# Fitting a helical minibinder to a basic surface on a ParE-like toxin

A surface rich in arginine and lysine poses a particular chemical problem. It attracts acidic side chains, but charged groups give up favorable contacts with water when they enter an interface. A binder must place its charges well enough to repay that cost while also covering the nonpolar patches between them.

The target here, a ParE-like toxin domain-containing protein from Pseudomonadaceae, presents such a surface to a 92-residue minibinder. All structures and effects on binding are computed, and none has been measured in an assay.

Target sequence: MHTIQAILSSCPHQVSACHKAKALDIDQALHAGVPFTALGGKRVRCREGLLRFKLGSDWRLLYQLVATGYVPCALVSRQCFERELKRRRVIKAYNLQSQEKQA

Starting binder: HNNLKKLTKKEQKLLITEMIKIIKEYSKVIELERAVYRIQRRGFRRGSSLEEIKNEVLKILKKMIKDEDDFVEYKVMVDALFEVADEVFVNQ

Here is the predicted structure of the unmutated complex.
């Protein structure tokens, strides 16, 4: 798992200082026990335990629930957010089996 | 591109049924319920390809889901269903 410092040190150069400061504020508040909803965070429905925070329109800060609480796991562009969710998607059992016999 | 398989009406109906389950599981918005109803009633033509159906579904969801991140979540789940449908109905 990453620290917020590690994520910010390796994030795209286009992430502004203002957005990095907001990410630090979010991380401090989460560690202080502030509910993620009060910080503008949302649960990502297709991935259990994943939180998403918006840093402006272009950046998404992701946290993962682990045994000790939420830890940062990625800072990605909005374009890469879809790719991250695809990698993290929950596999579902779909009821398409009866069509294999008829197809 | 004449090798693209068109889905039968039975295949389309089963696919649409599973897609509706996905939408209902995550829908808390009356507009999405209206989109679900329209998809159920509308159906698709016999011979629509898997890709054509997916694109139309995503257009409807894009119009109905205001939050871009929420739309991406639905898109990811729909894409996953359609990948499985491709394996089951088109590529074996």
């Amino acid at each position: 798992m990453h620290t917020i410092q590690a994520i910010l040190s390796s994030c795209p150069h286009q992430v502004s200082a203002c957005h990095k400061a907001k990410a630090l504020d979010i991380d401090q508040a989460l560690h202080a026990g502030v509910p993620f909803t009060a910080l503008g965070g949302k649960r990502v429905r297709c991935r259990e335990g994943l939180l998403r925070f918006k840093l402006g329109s272009d950046w998404r800060l992701l946290y993962q629930l682990v045994a000790t609480g939420y830890v940062p796991c990625a800072l990605v562009s909005r374009q890469c957010f879809e790719r991250e969710l695809k990698r993290r998607r929950v596999i579902k059992a779909y009821n398409l089996q009866s069509q294999e016999k008829q197809a | 591109h004449n090798n693209l398989k068109k889905l039968t009406k039975k295949e389309q109906k089963l696919l649409i049924t599973e897609m509706i389950k996905i939408i209902k599981e995550y829908s808390k918005v009356i507009e999405l319920e209206r989109a679900v109803y329209r998809i159920q009633r509308r159906g698709f033509r016999r011979g629509s390809s898997l890709e054509e159906i997916k694109n139309e579904v995503l257009k409807i969801l894009k119009k109905m889901i205001k939050d871009e991140d929420d739309f991406v979540e639905y898109k990811v789940m729909v894409d996953a269903l359609f990948e499985v449908a491709d394996e089951v109905f088109v590529n074996q």

Binder helix 4 supplies most of the starting interface, pairing carboxylates with the target's basic residues and laying nonpolar side chains against target F81 and L85. Binder helices 1 and 4 both meet the target loop containing Y94, N95 and L96.

Each candidate is made from, and compared with, the best design so far, called the reference. Changes always refer to binder residues.

## Helix 1 and the target loops

With Y26M, predicted binding is weaker. In the reference, binder Y26 rests against target R45 and hydrogen-bonds to target K92. Methionine has neither the ring nor the hydroxyl, which may explain the loss, although its own position is uncertain.

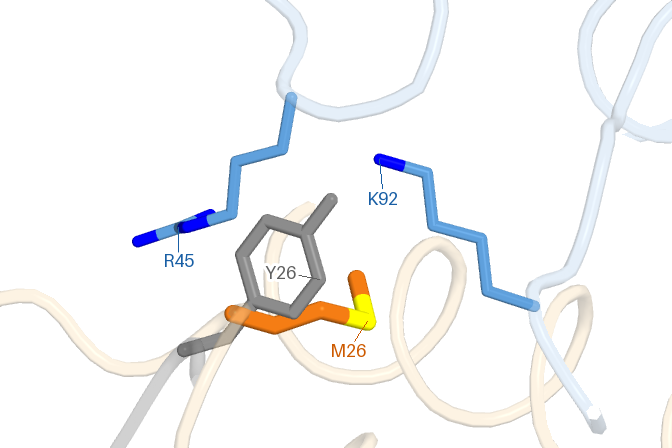
Y26M near target R45 and K92, with the old side chain in gray, the new one in orange and target residues in blue. Only one of the repeated predictions is pictured each time, with dashes for its possible hydrogen bonds; the text counts only contacts that most of the models share.

The modelled interface deteriorates with E11R+E18L. Binder E11 has no stable partner, whereas E18 lies along target Y94, N95 and L96 and hydrogen-bonds to the N95 backbone. A leucine side chain cannot make that bond, so E18L is the likelier cause, but there is no reliable model of the complex to confirm it.

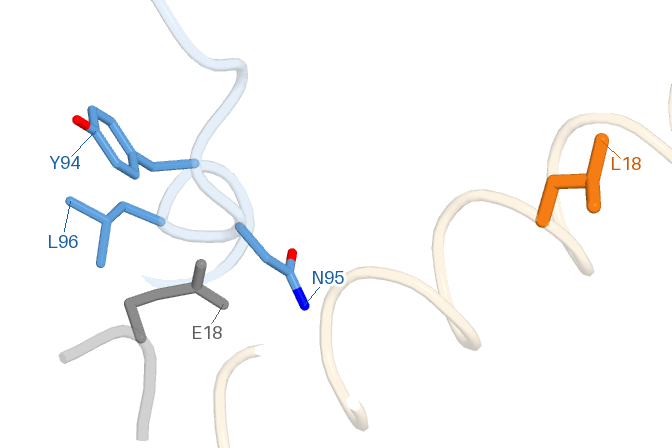
E18L overlaid on the reference pose, beside target Y94, N95 and L96.

## The acidic start of helix 4

D69I+V72M makes the modelled interaction weaker. Binder D69 forms salt bridges with target R52 and R60, while V72 sits against target F81 and E82. The candidate cannot be placed with confidence, but isoleucine removes the charge facing those arginines, and methionine may be too long for the valine site.

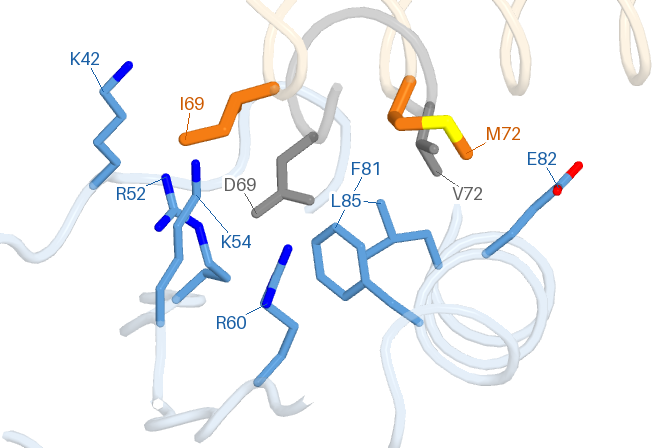
D69I+V72M superimposed on the reference pose, with target R52, R60, F81 and E82.

For E68D+D69Y, predicted binding is weaker. Aspartate shortens the side chain that pairs with target R78, and tyrosine puts a neutral ring where a carboxylate met target R52 and R60. Either could disturb the charge pairing, and the new geometry is unresolved.

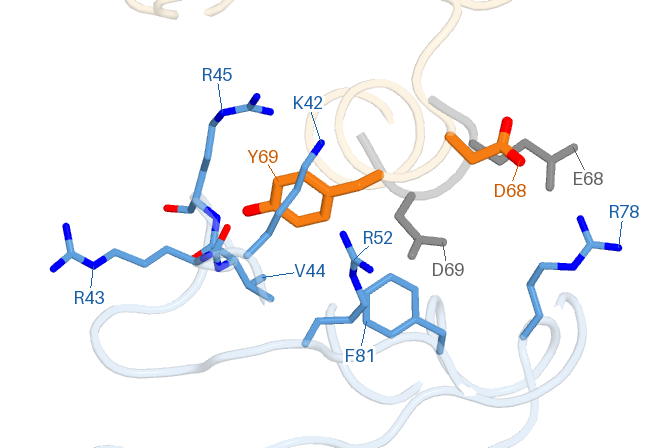
E68D+D69Y overlaid on the reference pose, near target R45, R52, R78 and F81.

The single change E73R weakens the modelled interaction. Binder E73 nestles against target V44 and R45 and hydrogen-bonds to the backbone of R45 and C46. No dependable pose emerges, but arginine plausibly fails because it replaces a hydrogen-bond acceptor with a positive donor beside an already basic loop.

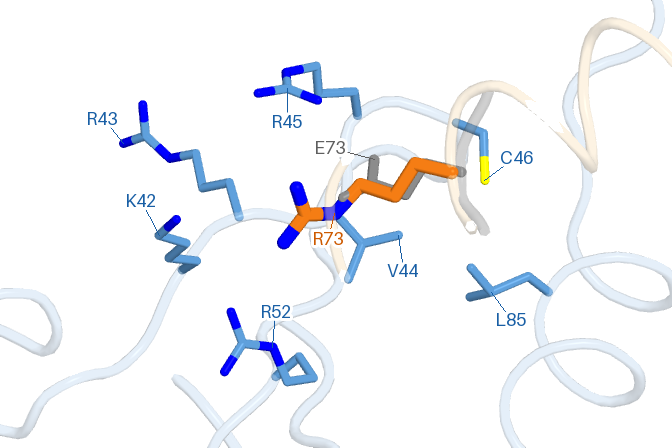
E73R superimposed on the reference pose, beside target V44, R45 and C46.

## Along helix 4 toward the target's Y94 loop

With Q40L+V84S, the modelled interface improves, and this candidate becomes the reference. Position 40, in helix 2, has no lasting target contact before or after. Serine at 84 gives up valine's packing against target Y94 and only grazes A93 and L96. Elsewhere, binder Y26 gains a hydrogen bond to the target C46 backbone, while target R45 loses its salt bridge with binder D70 and its packing with E73. These mixed contacts do not explain the gain, and neither change can be credited alone.

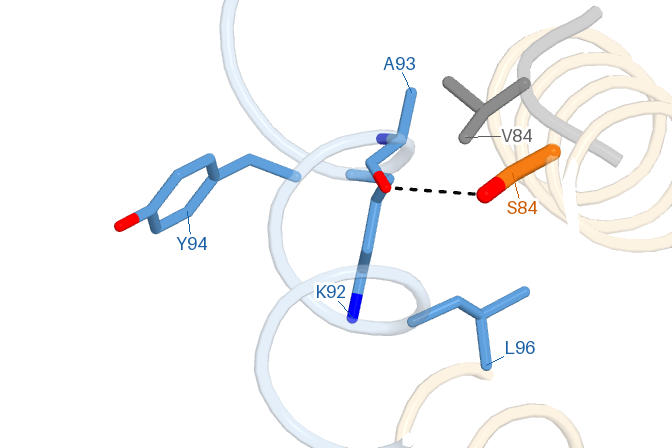
V84S beside target K92, A93, Y94 and L96.

Predicted binding is much weaker with E68D+V72A. Both changes shorten contacting side chains: aspartate may fall short of target R78, and alanine offers less surface to target F81 and E82. Without a trustworthy pose, this remains an inference.

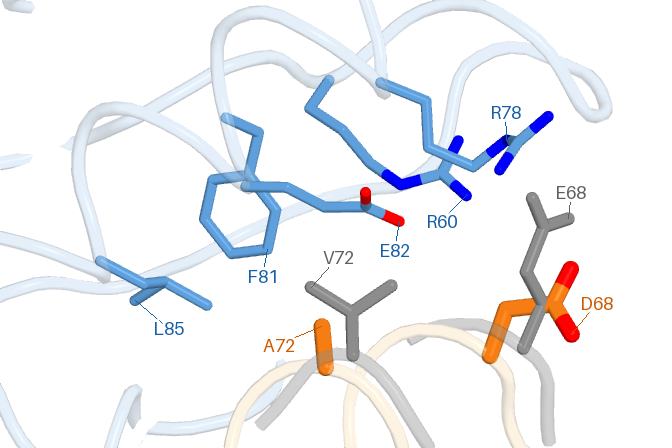
E68D+V72A with target R78, F81, E82 and L85.

A80V+S84Y leaves predicted binding about the same and is not kept. Both original residues only brush the target. Valine now lies against target V90 and Y94, tyrosine meets Y94 and L96, and binder D70 regains its salt bridge to target R45. Added contact evidently need not bring a net benefit.

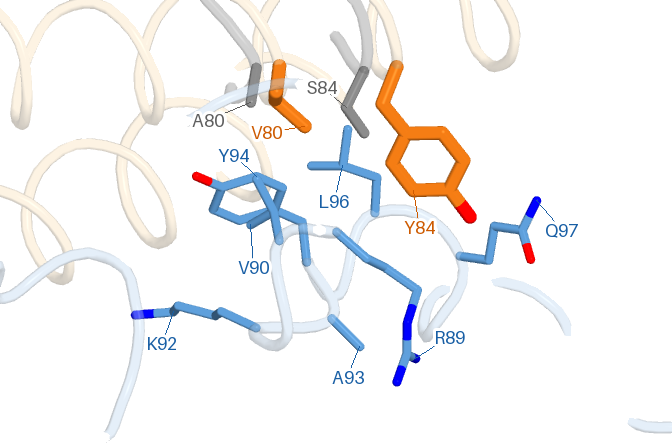
A80V+S84Y near target R89, V90, Y94 and L96.

A80E makes the modelled interaction stronger and is carried forward. Where alanine scarcely reaches target R89, glutamate lies against it and forms salt bridges with both R47 and R89. Because the change comes alone, the gain belongs to this position, most likely through pairing a carboxylate with the neighboring arginines.

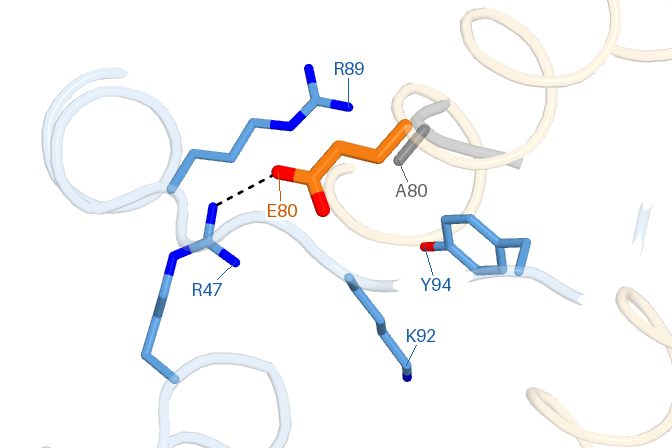
A80E among target R47, R89, K92 and Y94.

The modelled interface deteriorates with L15P+L81V. Binder L81 covers target Y94 and L96, which the shorter valine no longer reaches. Proline loses the light contact of L15 with target L96 and may also distort helix 1. Consistent with that idea, binder L14 loses its packing against target L96, and E18 against Y94 and N95.

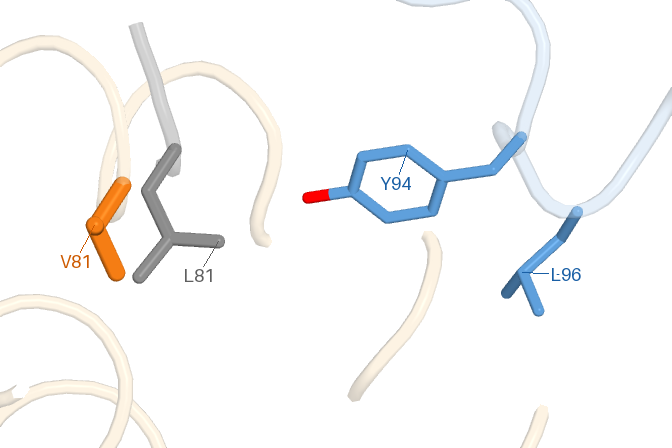
L81V beside target Y94 and L96.

## The supporting helices and the target's R45 loop

For L32H+R34K, predicted binding is stronger, and both changes join the reference. Neither helix 2 position holds a contact with the target, before or after. Target R45, however, switches partners, leaving binder Y26 to pack against and hydrogen-bond with binder Y74. An indirect adjustment of the helices is possible, but the contacts do not show how either change would cause it.

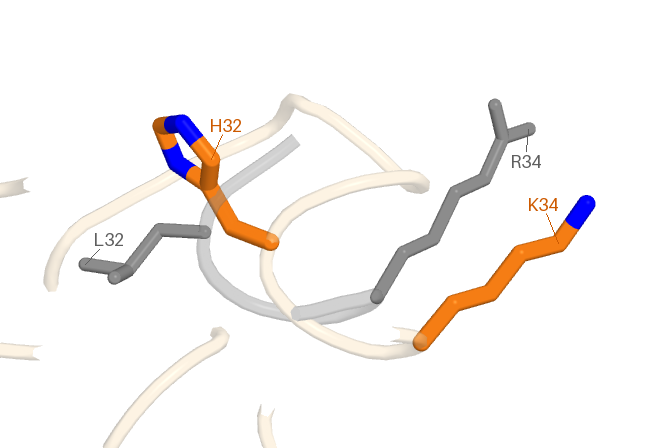
L32H+R34K, with no target residue near enough to be shown.

D69E+Y74L weakens the modelled interaction. Glutamate preserves the salt bridges to target R52 and R60, but leucine loses the tyrosine's hydrogen bond and packing with target R45. Binder E25 and Y26 pick up contacts with that arginine, yet the salt bridges from binder D67 to target K54 and from E73 to R45 disappear, as does E68's packing against R78. The missing tyrosine and the longer acid may both contribute.

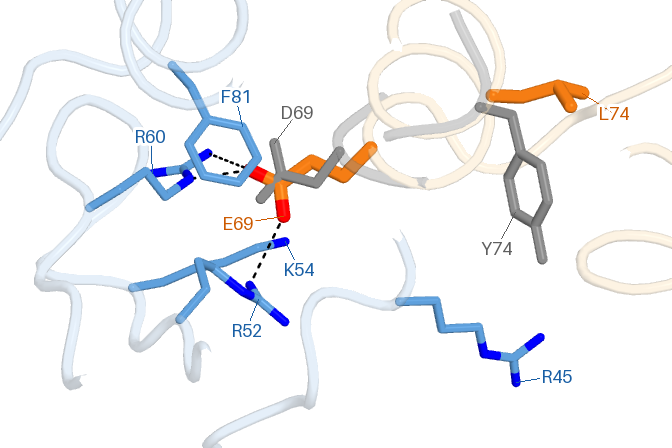
D69E+Y74L with target R45, R52, K54 and R60.

With M77Y+E80Y, the modelled interface deteriorates sharply. In the reference, binder M77 touches target C46, and E80 pairs with target R47 while leaning on R89. Rigid, neutral rings may crowd this region as well as remove its acid, though their placement cannot be predicted reliably.

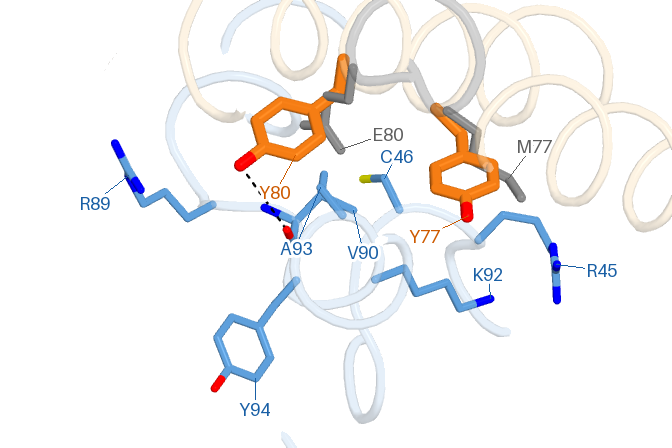
M77Y+E80Y near target R45, C46, R89 and Y94.

Predicted binding is essentially unchanged by E56G, so the reference stands. Neither side chain at this helix 3 position engages the target, and glycine's usual cost to a helix is not apparent in the outcome.

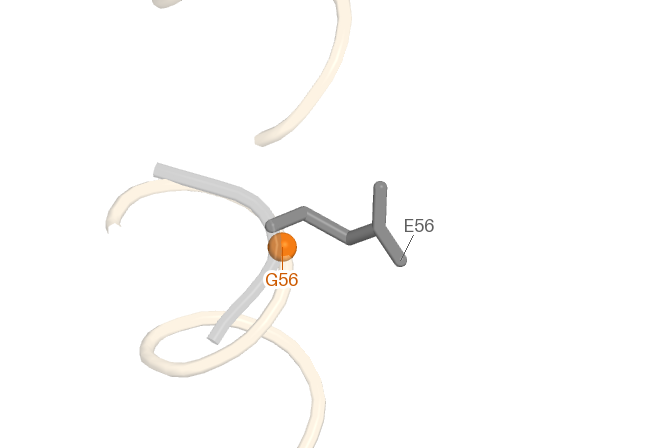
E56G, with no target residue within drawing range.

## The helix 1 and helix 4 binding face

E18I+K75M makes predicted binding much weaker. Isoleucine retains contact with target Y94 but trades N95 and L96 for Q99. Methionine still lies against target E82 but cannot form lysine's salt bridge. Removing a positive charge near target K86 apparently does not compensate, nor does new packing of binder L14 against target E100 and S84 against L96.

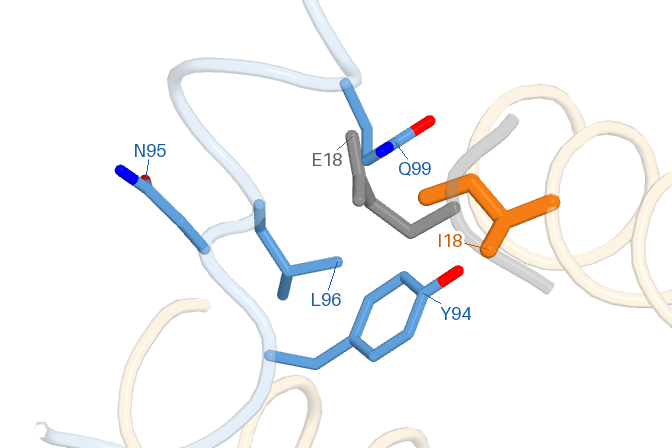
E18I beside target Y94, N95, L96 and Q99.

With K6I, the modelled interaction stays about the same, and the change is not retained. This binder loop position has no persistent target partner as either lysine or isoleucine, which fits the neutral result.

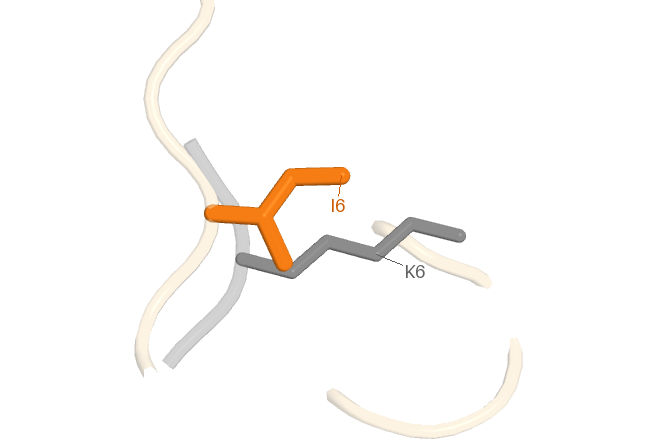
K6I, with no target residue close enough to appear.

The modelled interaction gets much weaker with E80V+A85K. Valine still touches target R89 but forfeits the salt bridge to R47, and lysine loses alanine's slight contact with target L96. The binder shifts, separating its V76 from target C46 and its L81 from target Y94 and L96. Since valine at 80 is tolerated in A80V+S84Y, the large loss may reflect the bulky new lysine as well as the missing acid.

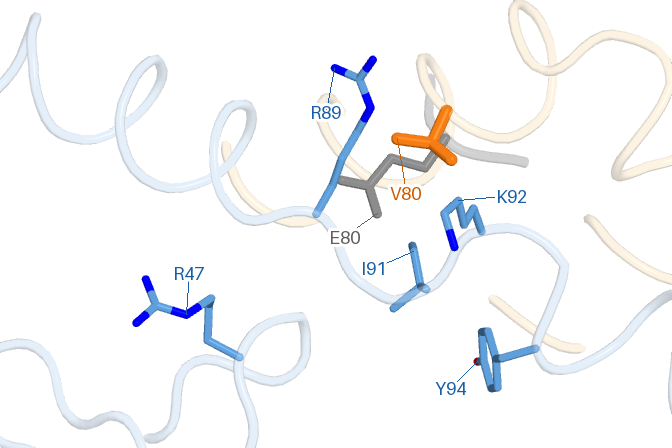
E80V near target R47, R89 and Y94.

For D69E+E73Y, predicted binding is far weaker. Binder E73 in the reference touches target V44 and holds R45 by both a backbone hydrogen bond and a salt bridge. The new arrangement is uncertain, but glutamate at 69 can keep its arginine partners, as D69E+Y74L shows. Together with E73R, this points to the lost carboxylate at 73 as the likelier cause.

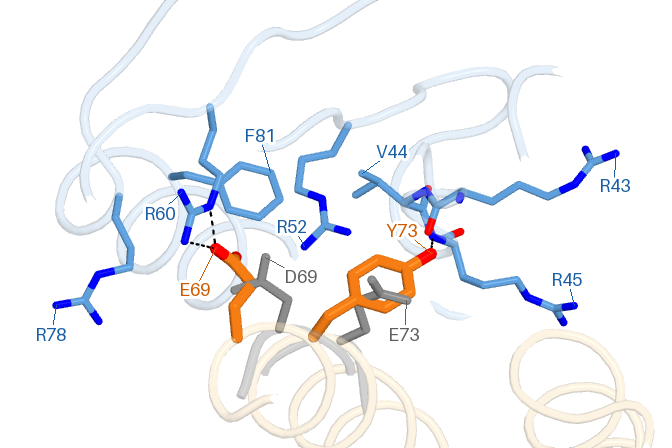
D69E+E73Y with target V44, R45, R52 and R60.

The modelled interface deteriorates with L14A+Y74Q. Alanine loses leucine's packing against target L96, and glutamine only skims target R45, which the tyrosine held closely. Binder D70 and E73 also lose their salt bridges to R45, and E18 its packing against target N95. As with Y74L, the pattern suggests that the ring helps position the arginine, though neither candidate isolates that effect.

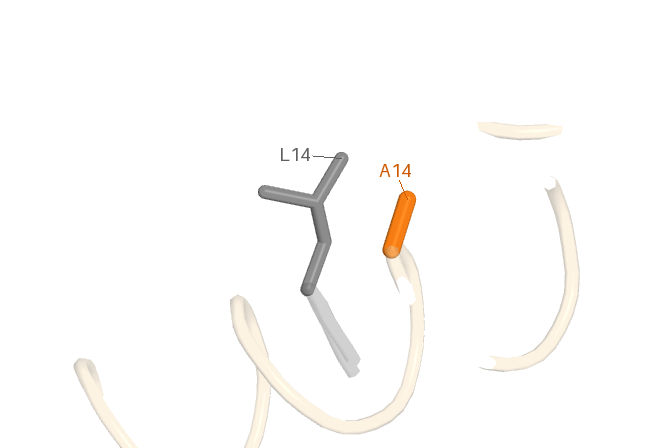
L14A, with the earlier binder overlaid on the new pose and no target residue close enough to be shown.

## The interface as a whole

The best design carries L32H+R34K+Q40L+A80E+V84S. Its predicted binding is much stronger than that of the starting binder, and its interface is modelled with confidence.

Final binder: HNNLKKLTKKEQKLLITEMIKIIKEYSKVIEHEKAVYRILRRGFRRGSSLEEIKNEVLKILKKMIKDEDDFVEYKVMVDELFESADEVFVNQ

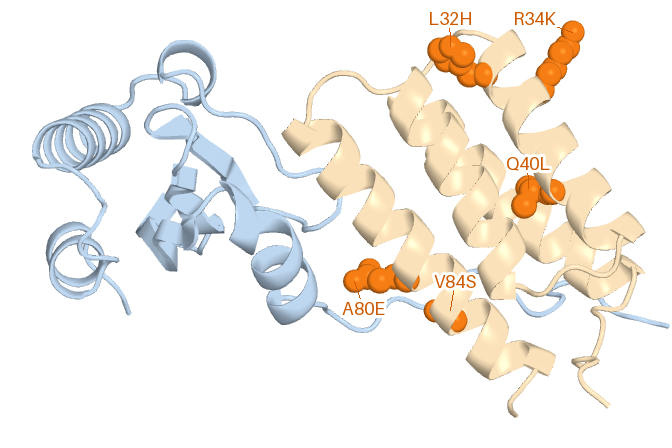
The final complex, with the target in pale blue, the binder in pale orange and side chains that differ from the start as orange spheres.

The predictions favor an acidic helix 4 whose charges each find a partner: binder E68 with target R78, D69 with R52 and R60, E73 with R45, and E80 with R47. Single changes support glutamate at 73 and 80 most directly. Binder D67, D70, D79 and E83 extend the network but are untested, and K75 supplies a positive partner for target E82.

Between these charges, the models favor closely fitted nonpolar side chains: binder V72 against target F81, V76 and M77 around C46, and L14, L81 and F89 around L96. They also favor glutamate at binder position 18, along the target's Y94 loop, and a tyrosine against target R45, supplied by Y74 in the final design.

The changes to avoid, on these predictions, are those that neutralize or reverse the paired acids, shorten the packing side chains, remove the tyrosine beside target R45, or put proline into a contacting helix.